Student: What is the target?

Tutor: It is FlgB, a rod protein of the flagellar basal body, from a Planctomycetaceae bacterium. The site is a largely helical surface that combines hydrophobic side chains with polar ones.

Student: Here is the target sequence: MLTIHPQLGSLLRAANYSSLRHQVLSRNLANVNTPNYQREDVEMAEPSPASSAGPQDLSTSGLRIVKVDSPSMRSDGNNVDIDAEIGAIQQNAMAYQTVTQLMSSHLDSMRRAIRGS

And here is the starting design, a 92-residue minibinder: MEKKKEKDEKKEILKEILEILKQVLKNLKAIRYLQLALAKFEANEDDDSPHSPDDKKPKMNPQEKMGEDFDKNLEEFEEIAKEFEELAKKEE

Predicted structure:
Amino acid sequence: MLTIHPQLGSLLRAANYSSLRHQVLSRNLANVNTPNYQREDVEMAEPSPASSAGPQDLSTSGLRIVKVDSPSMRSDGNNVDIDAEIGAIQQNAMAYQTVTQLMSSHLDSMRRAIRGS
Amino acid sequence: MEKKKEKDEKKEILKEILEILKQVLKNLKAIRYLQLALAKFEANEDDDSPHSPDDKKPKMNPQEKMGEDFDKNLEEFEEIAKEFEELAKKEE
């Protein structure tokens, strides 16, 4: 039986980052008409040893949703920029695609190994 | 009882893999859905959407390429998920 920890675990963490970020960026876009809305983003803290875990609010450990404190040019105080948000969504989708492509290859190998037992 | 341990370990690993696959598929579909929605509005030059940038095509054809890559990736994950579901059923 293959272990699923070493390589798949790392890929899963990266996938969870992009997945959470997708949800957060989508929420920003959905709130483009909400007065005084402060856009959020996701920080990956896993590479930093001092803050590797932080608060374990999520089972994904090392991921944090943060409010972005950028000034608003809008009269309603909302700091979401639609064009910037769409760009970030696309960039994040590219990252997710790359990670899941690697996961797909790894999972396929595990499927074949399990099938043989 | 010791023999039951080994069967339970295999069953637990398959369950964990299935949870991973379910989560990845859900996320791929969510990302793909938003990509399709954004691409549809960007391709619509008829000015019938309030969020359409009516003075220019939304500068993005990378969405089309990314959507194609996502579709292939989604299909692959669905196939893998089916295979693991079959394997999990065999453990029952």

How do they meet?

Tutor: The binder's first helix runs past target Leu12, Ser19, His22 and Tyr96, and its second past target Gln97, Thr100, Leu107 and Ile114. All the structures and binding outcomes we discuss come from computation, and none is measured. Every change is in the binder, and each variant is compared with the parent sequence, the best design so far.

Student: How would you categorise Asn27 to Gln?

Tutor: As affinity-reducing, by prediction. In the first helix, Asn27 hydrogen bonds to target Ser19 and rests against target Tyr96. The longer Gln keeps these contacts and adds a hydrogen bond to Tyr96, while binder Ile17 loses target Ile4. An extra hydrogen bond evidently does not guarantee a gain.

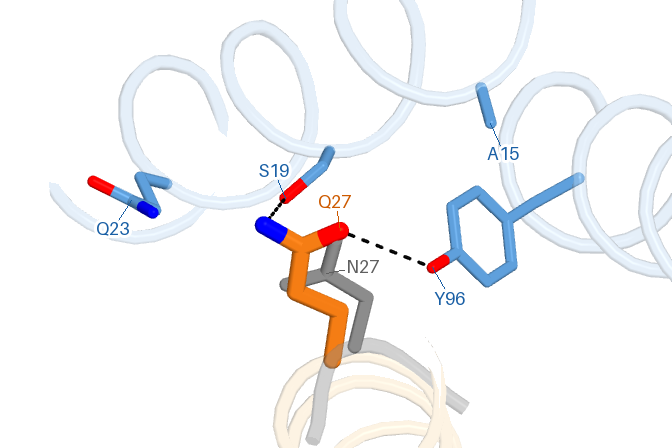
Asn27 to Gln near target Ser19 and Tyr96, with the old side chain gray, the new one orange and target residues blue. The close-ups each come from a single predicted structure, whose polar contacts are dashed; a bond that most other predictions lack is treated as absent in the text.

Student: Would a variant with Val24 to Ile and Gln35 to Pro lose its grip?

Tutor: Yes, its predicted grip loosens. Ile24 keeps target Met103 and a backbone hydrogen bond to target Tyr96, but loses target Thr100. Pro35 gives up a faint contact with target Ala93. Proline lacks the backbone NH that a helix needs, so it may disturb the first helix, though either change could be responsible.

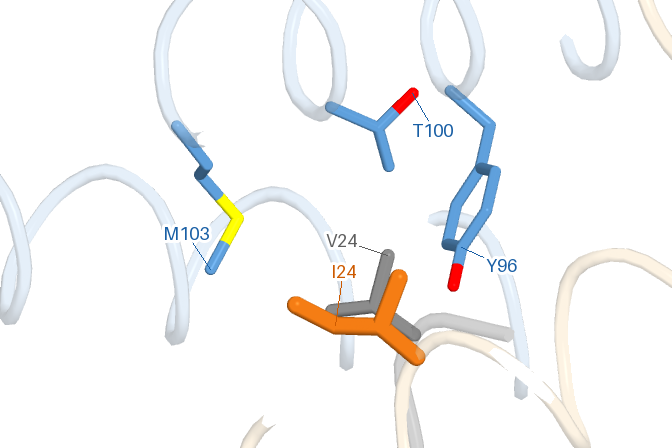
Val24 to Ile beside target Tyr96, Thr100 and Met103.

Student: With Ile31 to Leu and Asp69 to Ala, does the binder hold on any differently?

Tutor: Yes, it is predicted to hold less well. Leu31 stays against target His22 and Tyr96 but lets go of target Ala93. In the second helix, Ala69 merely touches target Gln97, where Asp made a backbone hydrogen bond. Binder Leu34 also loses target Ile89, so the cost may be spread out.

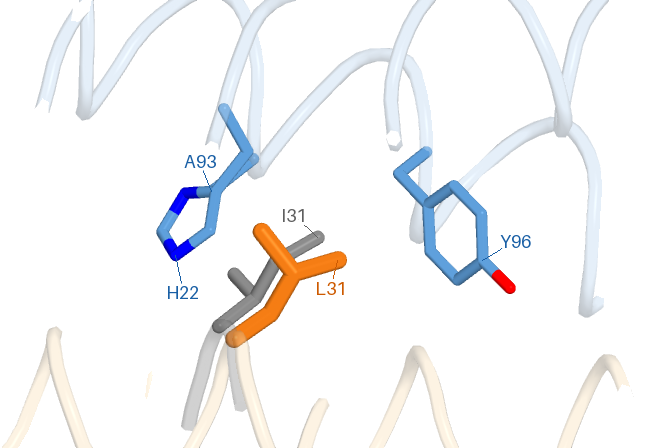
Ile31 to Leu near target His22, Ala93 and Tyr96.

Student: What happens to affinity with Ile20 to Tyr and Phe70 to Ile?

Tutor: Predicted affinity falls sharply. In the parent sequence, Ile20 lies against target Leu12, and Phe70 against target Ala93 and Gln97. The variant has no reliable bound arrangement. A rigid ring at 20 or a beta-branched residue at 70 might fit badly, but the two cannot be separated.

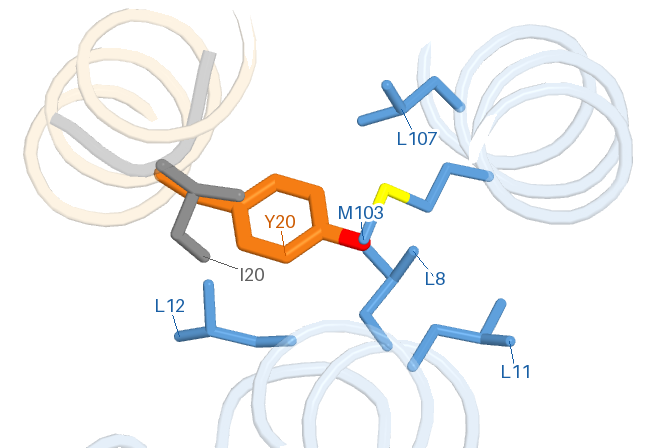
Ile20 to Tyr near target Leu8, Leu12 and Met103.

Student: Where does Phe70 to Leu fall, on its own?

Tutor: It is predicted to be affinity-neutral, so the parent sequence stays. Leu loses target Ala93 and only grazes target Gln97. The aromatic ring therefore seems dispensable in this design.

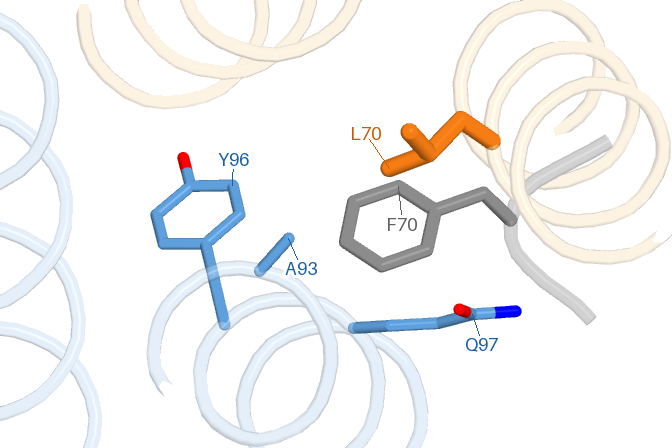
Phe70 to Leu beside target Ala93, Tyr96 and Gln97.

Student: Would Val24 to Phe with Glu42 to Arg loosen the grip?

Tutor: Yes, the modelled grip weakens. Phe24 keeps Val's partners and also reaches target Leu12, Ala15 and Val99. Arg42 forms a salt bridge with target Asp83 and leans on target Ile86, which Glu hardly touched. Binder Ile17 loses target Ile4, but otherwise the contacts look richer, and they do not explain the result.

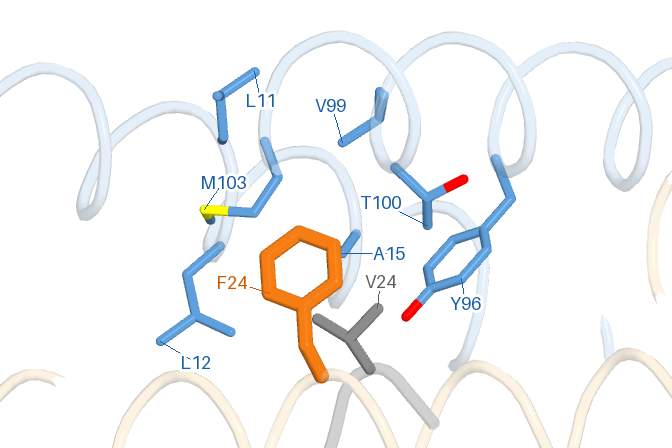
Val24 to Phe among target Leu12, Ala15, Tyr96, Val99, Thr100 and Met103.

Student: Do Asn27 to Lys and Met66 to Leu alter the binder's hold?

Tutor: Yes, the predicted hold is weaker, and the binder cannot be placed with confidence. Lys puts a positive charge where Asn bonded to target Ser19. Leu puts a branched side chain where flexible Met lay against target Gln90 and Met94. Either might be the difficulty.

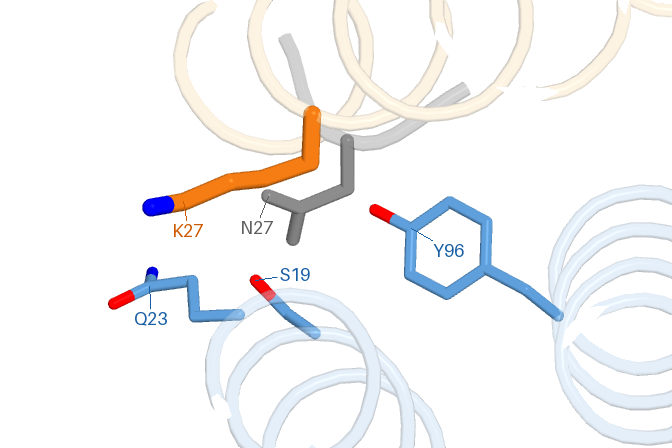
Asn27 to Lys near target Ser19, Gln23 and Tyr96.

Student: What does Ile20 to Arg do to affinity?

Tutor: Computed affinity holds steady. Arg still lies against target Leu12, presumably using the hydrocarbon part of its side chain. Elsewhere, binder Asn73 gains target Gln101, while contacts with target Ile4, Ser104 and Arg115 fade. Position 20 apparently tolerates a charge.

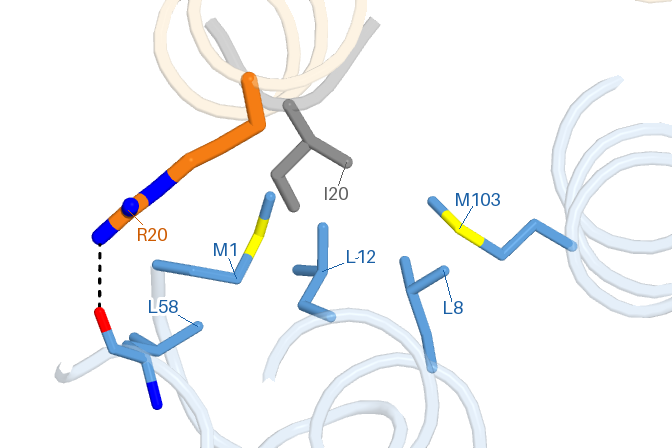
Ile20 to Arg near target Leu8, Leu12 and Met103.

Student: How would you class Gln63 to Arg?

Tutor: As affinity-neutral in the prediction. Gln63, in the second helix, touches target Gln90, whereas Arg finds no lasting partner. That contact probably contributes little.

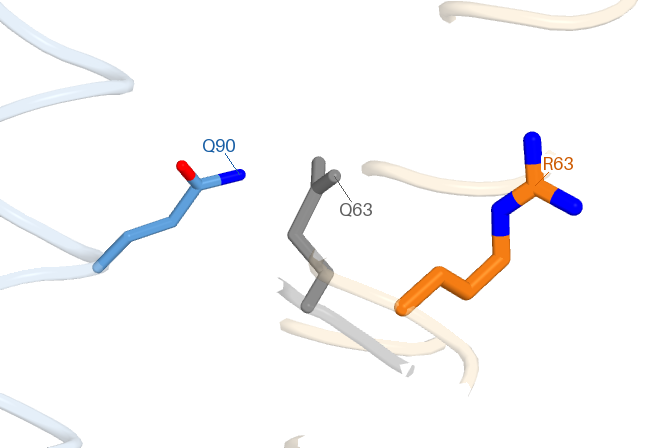
Gln63 to Arg near target Gln90.

Student: Would Leu38 to Asn with Lys59 to Phe cost the binder its grip?

Tutor: No, its predicted grip tightens, and this variant becomes the parent sequence. Leu38 lay against target Ile86 and Ile89. Asn instead hydrogen bonds to target Ser26 and touches target Leu29. Lys59 only brushed target Asp83, and Phe has no persistent contact.

Other contacts shift too: binder Asn27 gains a hydrogen bond to target Asn16, and binder Ile31 trades target Ala93 for Ser19. The first helix seems to settle toward the target helix bearing Asn16 and Ser26, whose polar groups suit amide side chains. Neither change is tested alone, so neither gets sole credit.

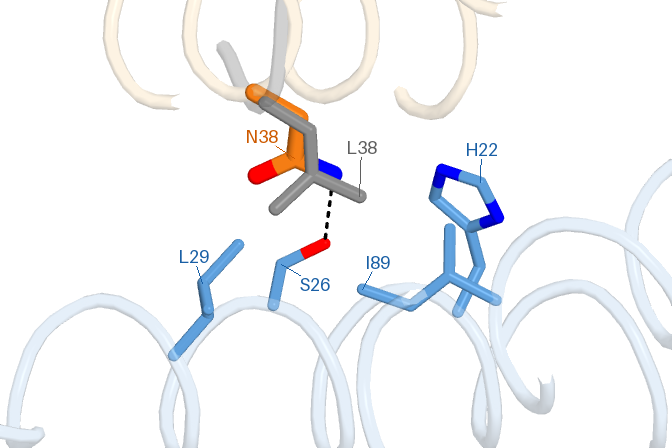
Leu38 to Asn near target His22, Ser26, Leu29 and Ile89, with the old binder laid onto the new pose.

Student: If we swap in Ile31 to Met, is the hold any different?

Tutor: Yes, it is predicted to hold on better, and the change is carried forward. Met keeps Ile's contacts with target Ser19, His22 and Tyr96 and adds a backbone hydrogen bond with His22. Binder Phe41 also gains target Ala30, though some contacts at the helix's other end fade. This single change earns the credit, perhaps because an unbranched, flexible side chain settles more easily beside the two rings.

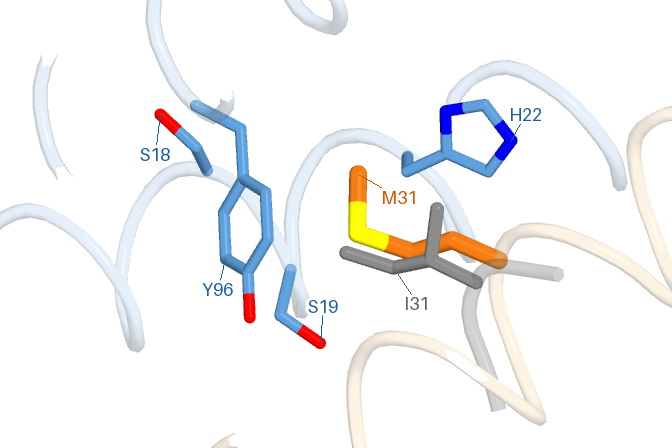
Ile31 to Met among target Ser19, His22 and Tyr96.

Student: What happens to affinity with Asn27 to Gln and Asn73 to Arg?

Tutor: Predicted affinity rises, and both changes join the parent sequence. Gln27 keeps the hydrogen bond to target Asn16 and trades the one to target Ser19 for one to target Tyr96, linking two target helices. Asn73 bonded only to target Thr100. The longer Arg keeps that, bonds to target Gln97, including its backbone, and rests against target Gln101.

Gln27 alone was unfavorable in the starting design. It may suit the shifted interface, or Arg73 may outweigh its cost.

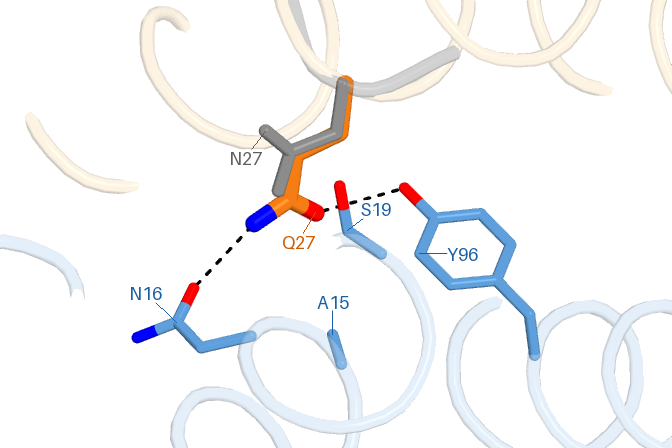
Asn27 to Gln near target Asn16, Ser19 and Tyr96.

Student: Which category fits Ile20 to Thr with Phe84 to Trp?

Tutor: Affinity-neutral, as computed, so neither is kept. The smaller Thr20 retains target Leu12 but loses Leu8. Trp84, late in the second helix, adds target Met110 and Ile114 to Phe's partners, Leu107 and Arg111. However, binder Leu14 loses Ile114, and binder Glu83 sits near the like-charged target Asp108. Gains and losses may cancel.

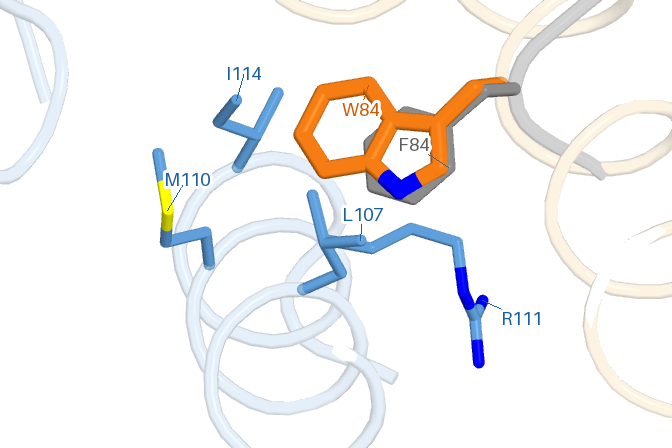
Phe84 to Trp beside target Leu107, Met110, Arg111 and Ile114.

Student: Would a variant with Ile13 to Pro and Arg73 to Phe lose grip?

Tutor: Yes, its predicted grip loosens greatly, and no trustworthy pose emerges. Ile13 touched target Ile4, and proline there could distort the first helix. Phe73 cannot make Arg's side-chain hydrogen bonds to target Gln97 and Thr100, and it brings a bulky ring to a polar patch. The blame cannot be divided.

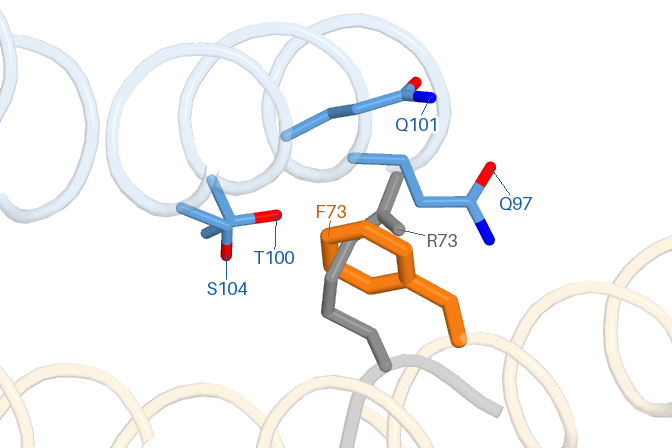
Arg73 to Phe near target Gln97, Thr100 and Gln101.

Student: Does the hold differ with Ile17 to Val and Lys90 to Glu?

Tutor: Not really; the prediction is much as before. Val17 still reaches the hydrophobic target residues Leu107 and Met110. Lys90 had no steady partner, while Glu forms a salt bridge with target Arg115. A charge pair near the binder's end is probably exposed to water and worth little.

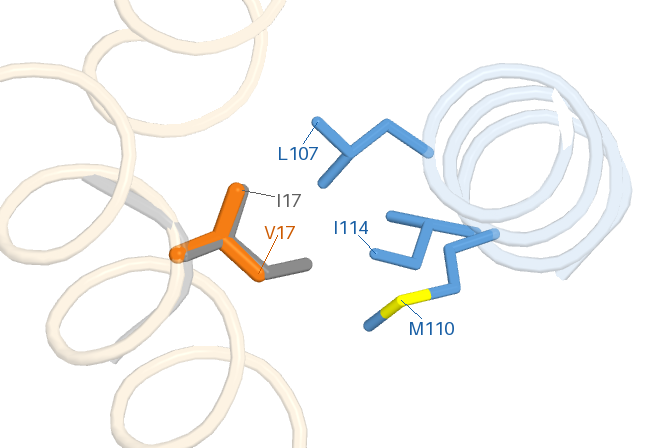
Ile17 to Val near target Leu107, Met110 and Ile114.

Student: How does affinity respond to Gln23 to Glu with Arg73 to Lys?

Tutor: Modelled affinity stays level. Binder Gln23 touched target Leu12 and hydrogen bonded to target Asn16, and Glu only skims them. Lys73 loses target Gln97 but lies against target Thr100 and bonds to target Gln101. Arg's particular network does not appear essential.

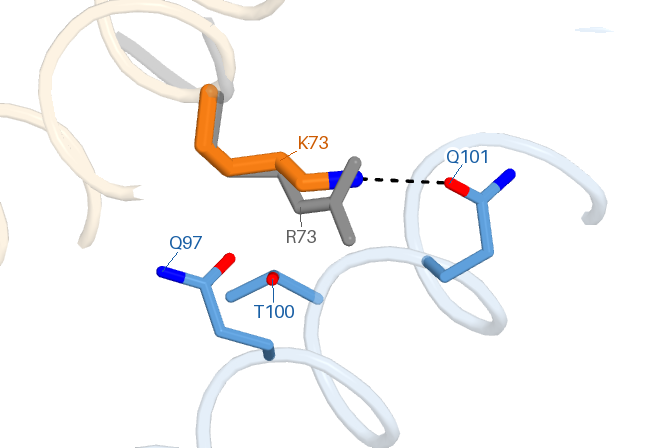
Arg73 to Lys near target Gln97, Thr100 and Gln101.

Student: How would you categorise Met31 to Asn with Phe70 to Leu?

Tutor: As strongly affinity-reducing, by prediction. Asn31 still touches target His22 and Tyr96 but loses target Ser19 and the backbone bond to His22. Leu70 leaves target His22 and Gln97 for Tyr96. Leu70 was harmless earlier, which casts suspicion on a polar amide beside those rings. But Phe70 has gained His22 since then, so it may matter more now.

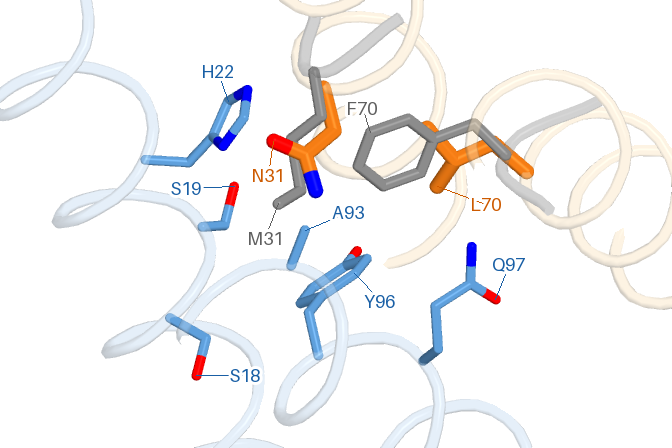
Met31 to Asn and Phe70 to Leu around target Ser19, His22, Tyr96 and Gln97.

Student: Would Met31 to Ala with Glu42 to Ile loosen the grip?

Tutor: No, the predicted grip stays about the same. Ala31 keeps just a faint contact with target His22. Ile42 retains Glu's contact with target Ile86 and adds target Leu29, while binder Phe70 gains target Tyr96. These gains may compensate, and they suggest that losing Met's bulk need not be costly.

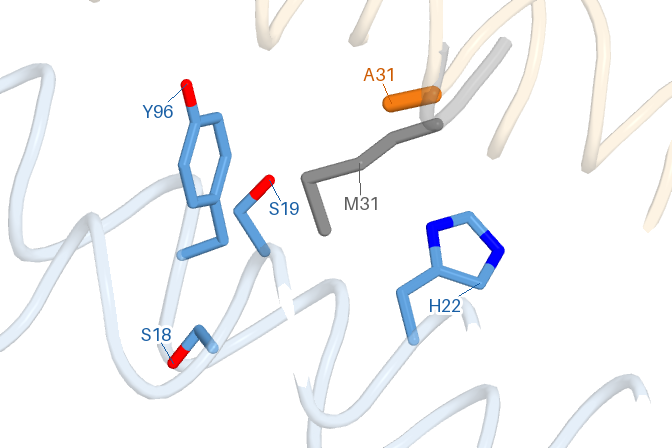
Met31 to Ala near target Ser19, His22 and Tyr96.

Student: With Gln23 to Lys and Arg73 to Ala, does the binder hold on differently?

Tutor: No, the computed hold is about the same. Lys23 loses the bond to target Asn16 and only grazes target Leu12. Ala73 gives up Arg's hydrogen bonds and scarcely reaches target Thr100. The contacts do not explain this tolerance, which cautions against crediting Arg73 alone for the earlier gain.

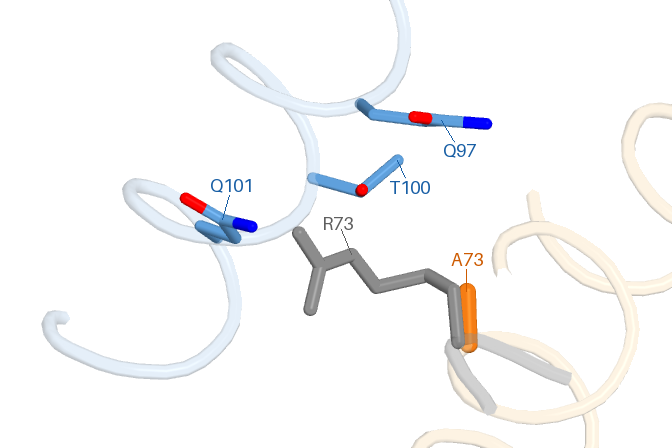
Arg73 to Ala near target Gln97, Thr100 and Gln101.

Student: Which design is best overall?

Tutor: The one carrying Asn27 to Gln, Ile31 to Met, Leu38 to Asn, Lys59 to Phe and Asn73 to Arg. It is predicted to bind far better than the start, with a confidently modelled interface.

Its sequence is: MEKKKEKDEKKEILKEILEILKQVLKQLKAMRYLQLANAKFEANEDDDSPHSPDDKKPFMNPQEKMGEDFDKRLEEFEEIAKEFEELAKKEE

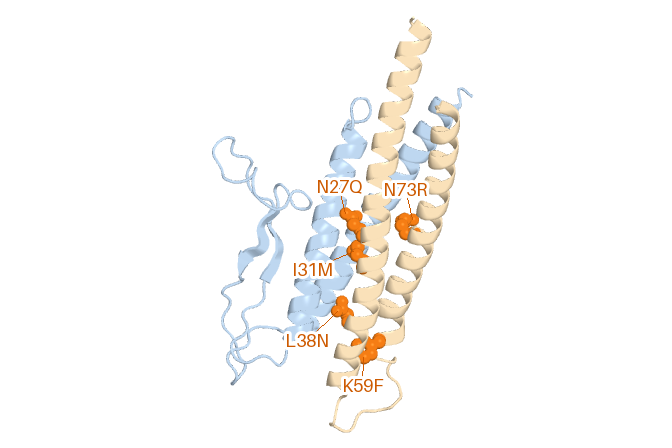
The final complex, with the target pale blue, the binder pale orange and the side chains that differ from the start as orange spheres.

Student: What does this target want from a binder?

Tutor: The predictions favor a first helix that mixes polar and hydrophobic contacts. Met31 beside target His22 and Tyr96 has the most direct support. Gln27, bonding to target Asn16 and Tyr96, and Asn38, bonding to target Ser26, belong to the best design, though each came with another change.

Hydrophobic residues carry much of the rest: binder Ile17, Ile80 and Phe84 against target Leu107, Val24 against target Met103, and Leu28 against target Tyr96. Several of these were never varied. Arg73 complements target Gln97 and Thr100, but Lys and Ala fare similarly in paired variants, and positions 20, 23 and 63 also allow some latitude.

The predictions discourage proline in the first helix, larger residues at 24, Tyr at 20, Lys at 27, Asn at 31 and Phe at 73, although all were tested alongside other changes. Extra contacts or salt bridges do not reliably help, and a change is best judged within the design that carries it.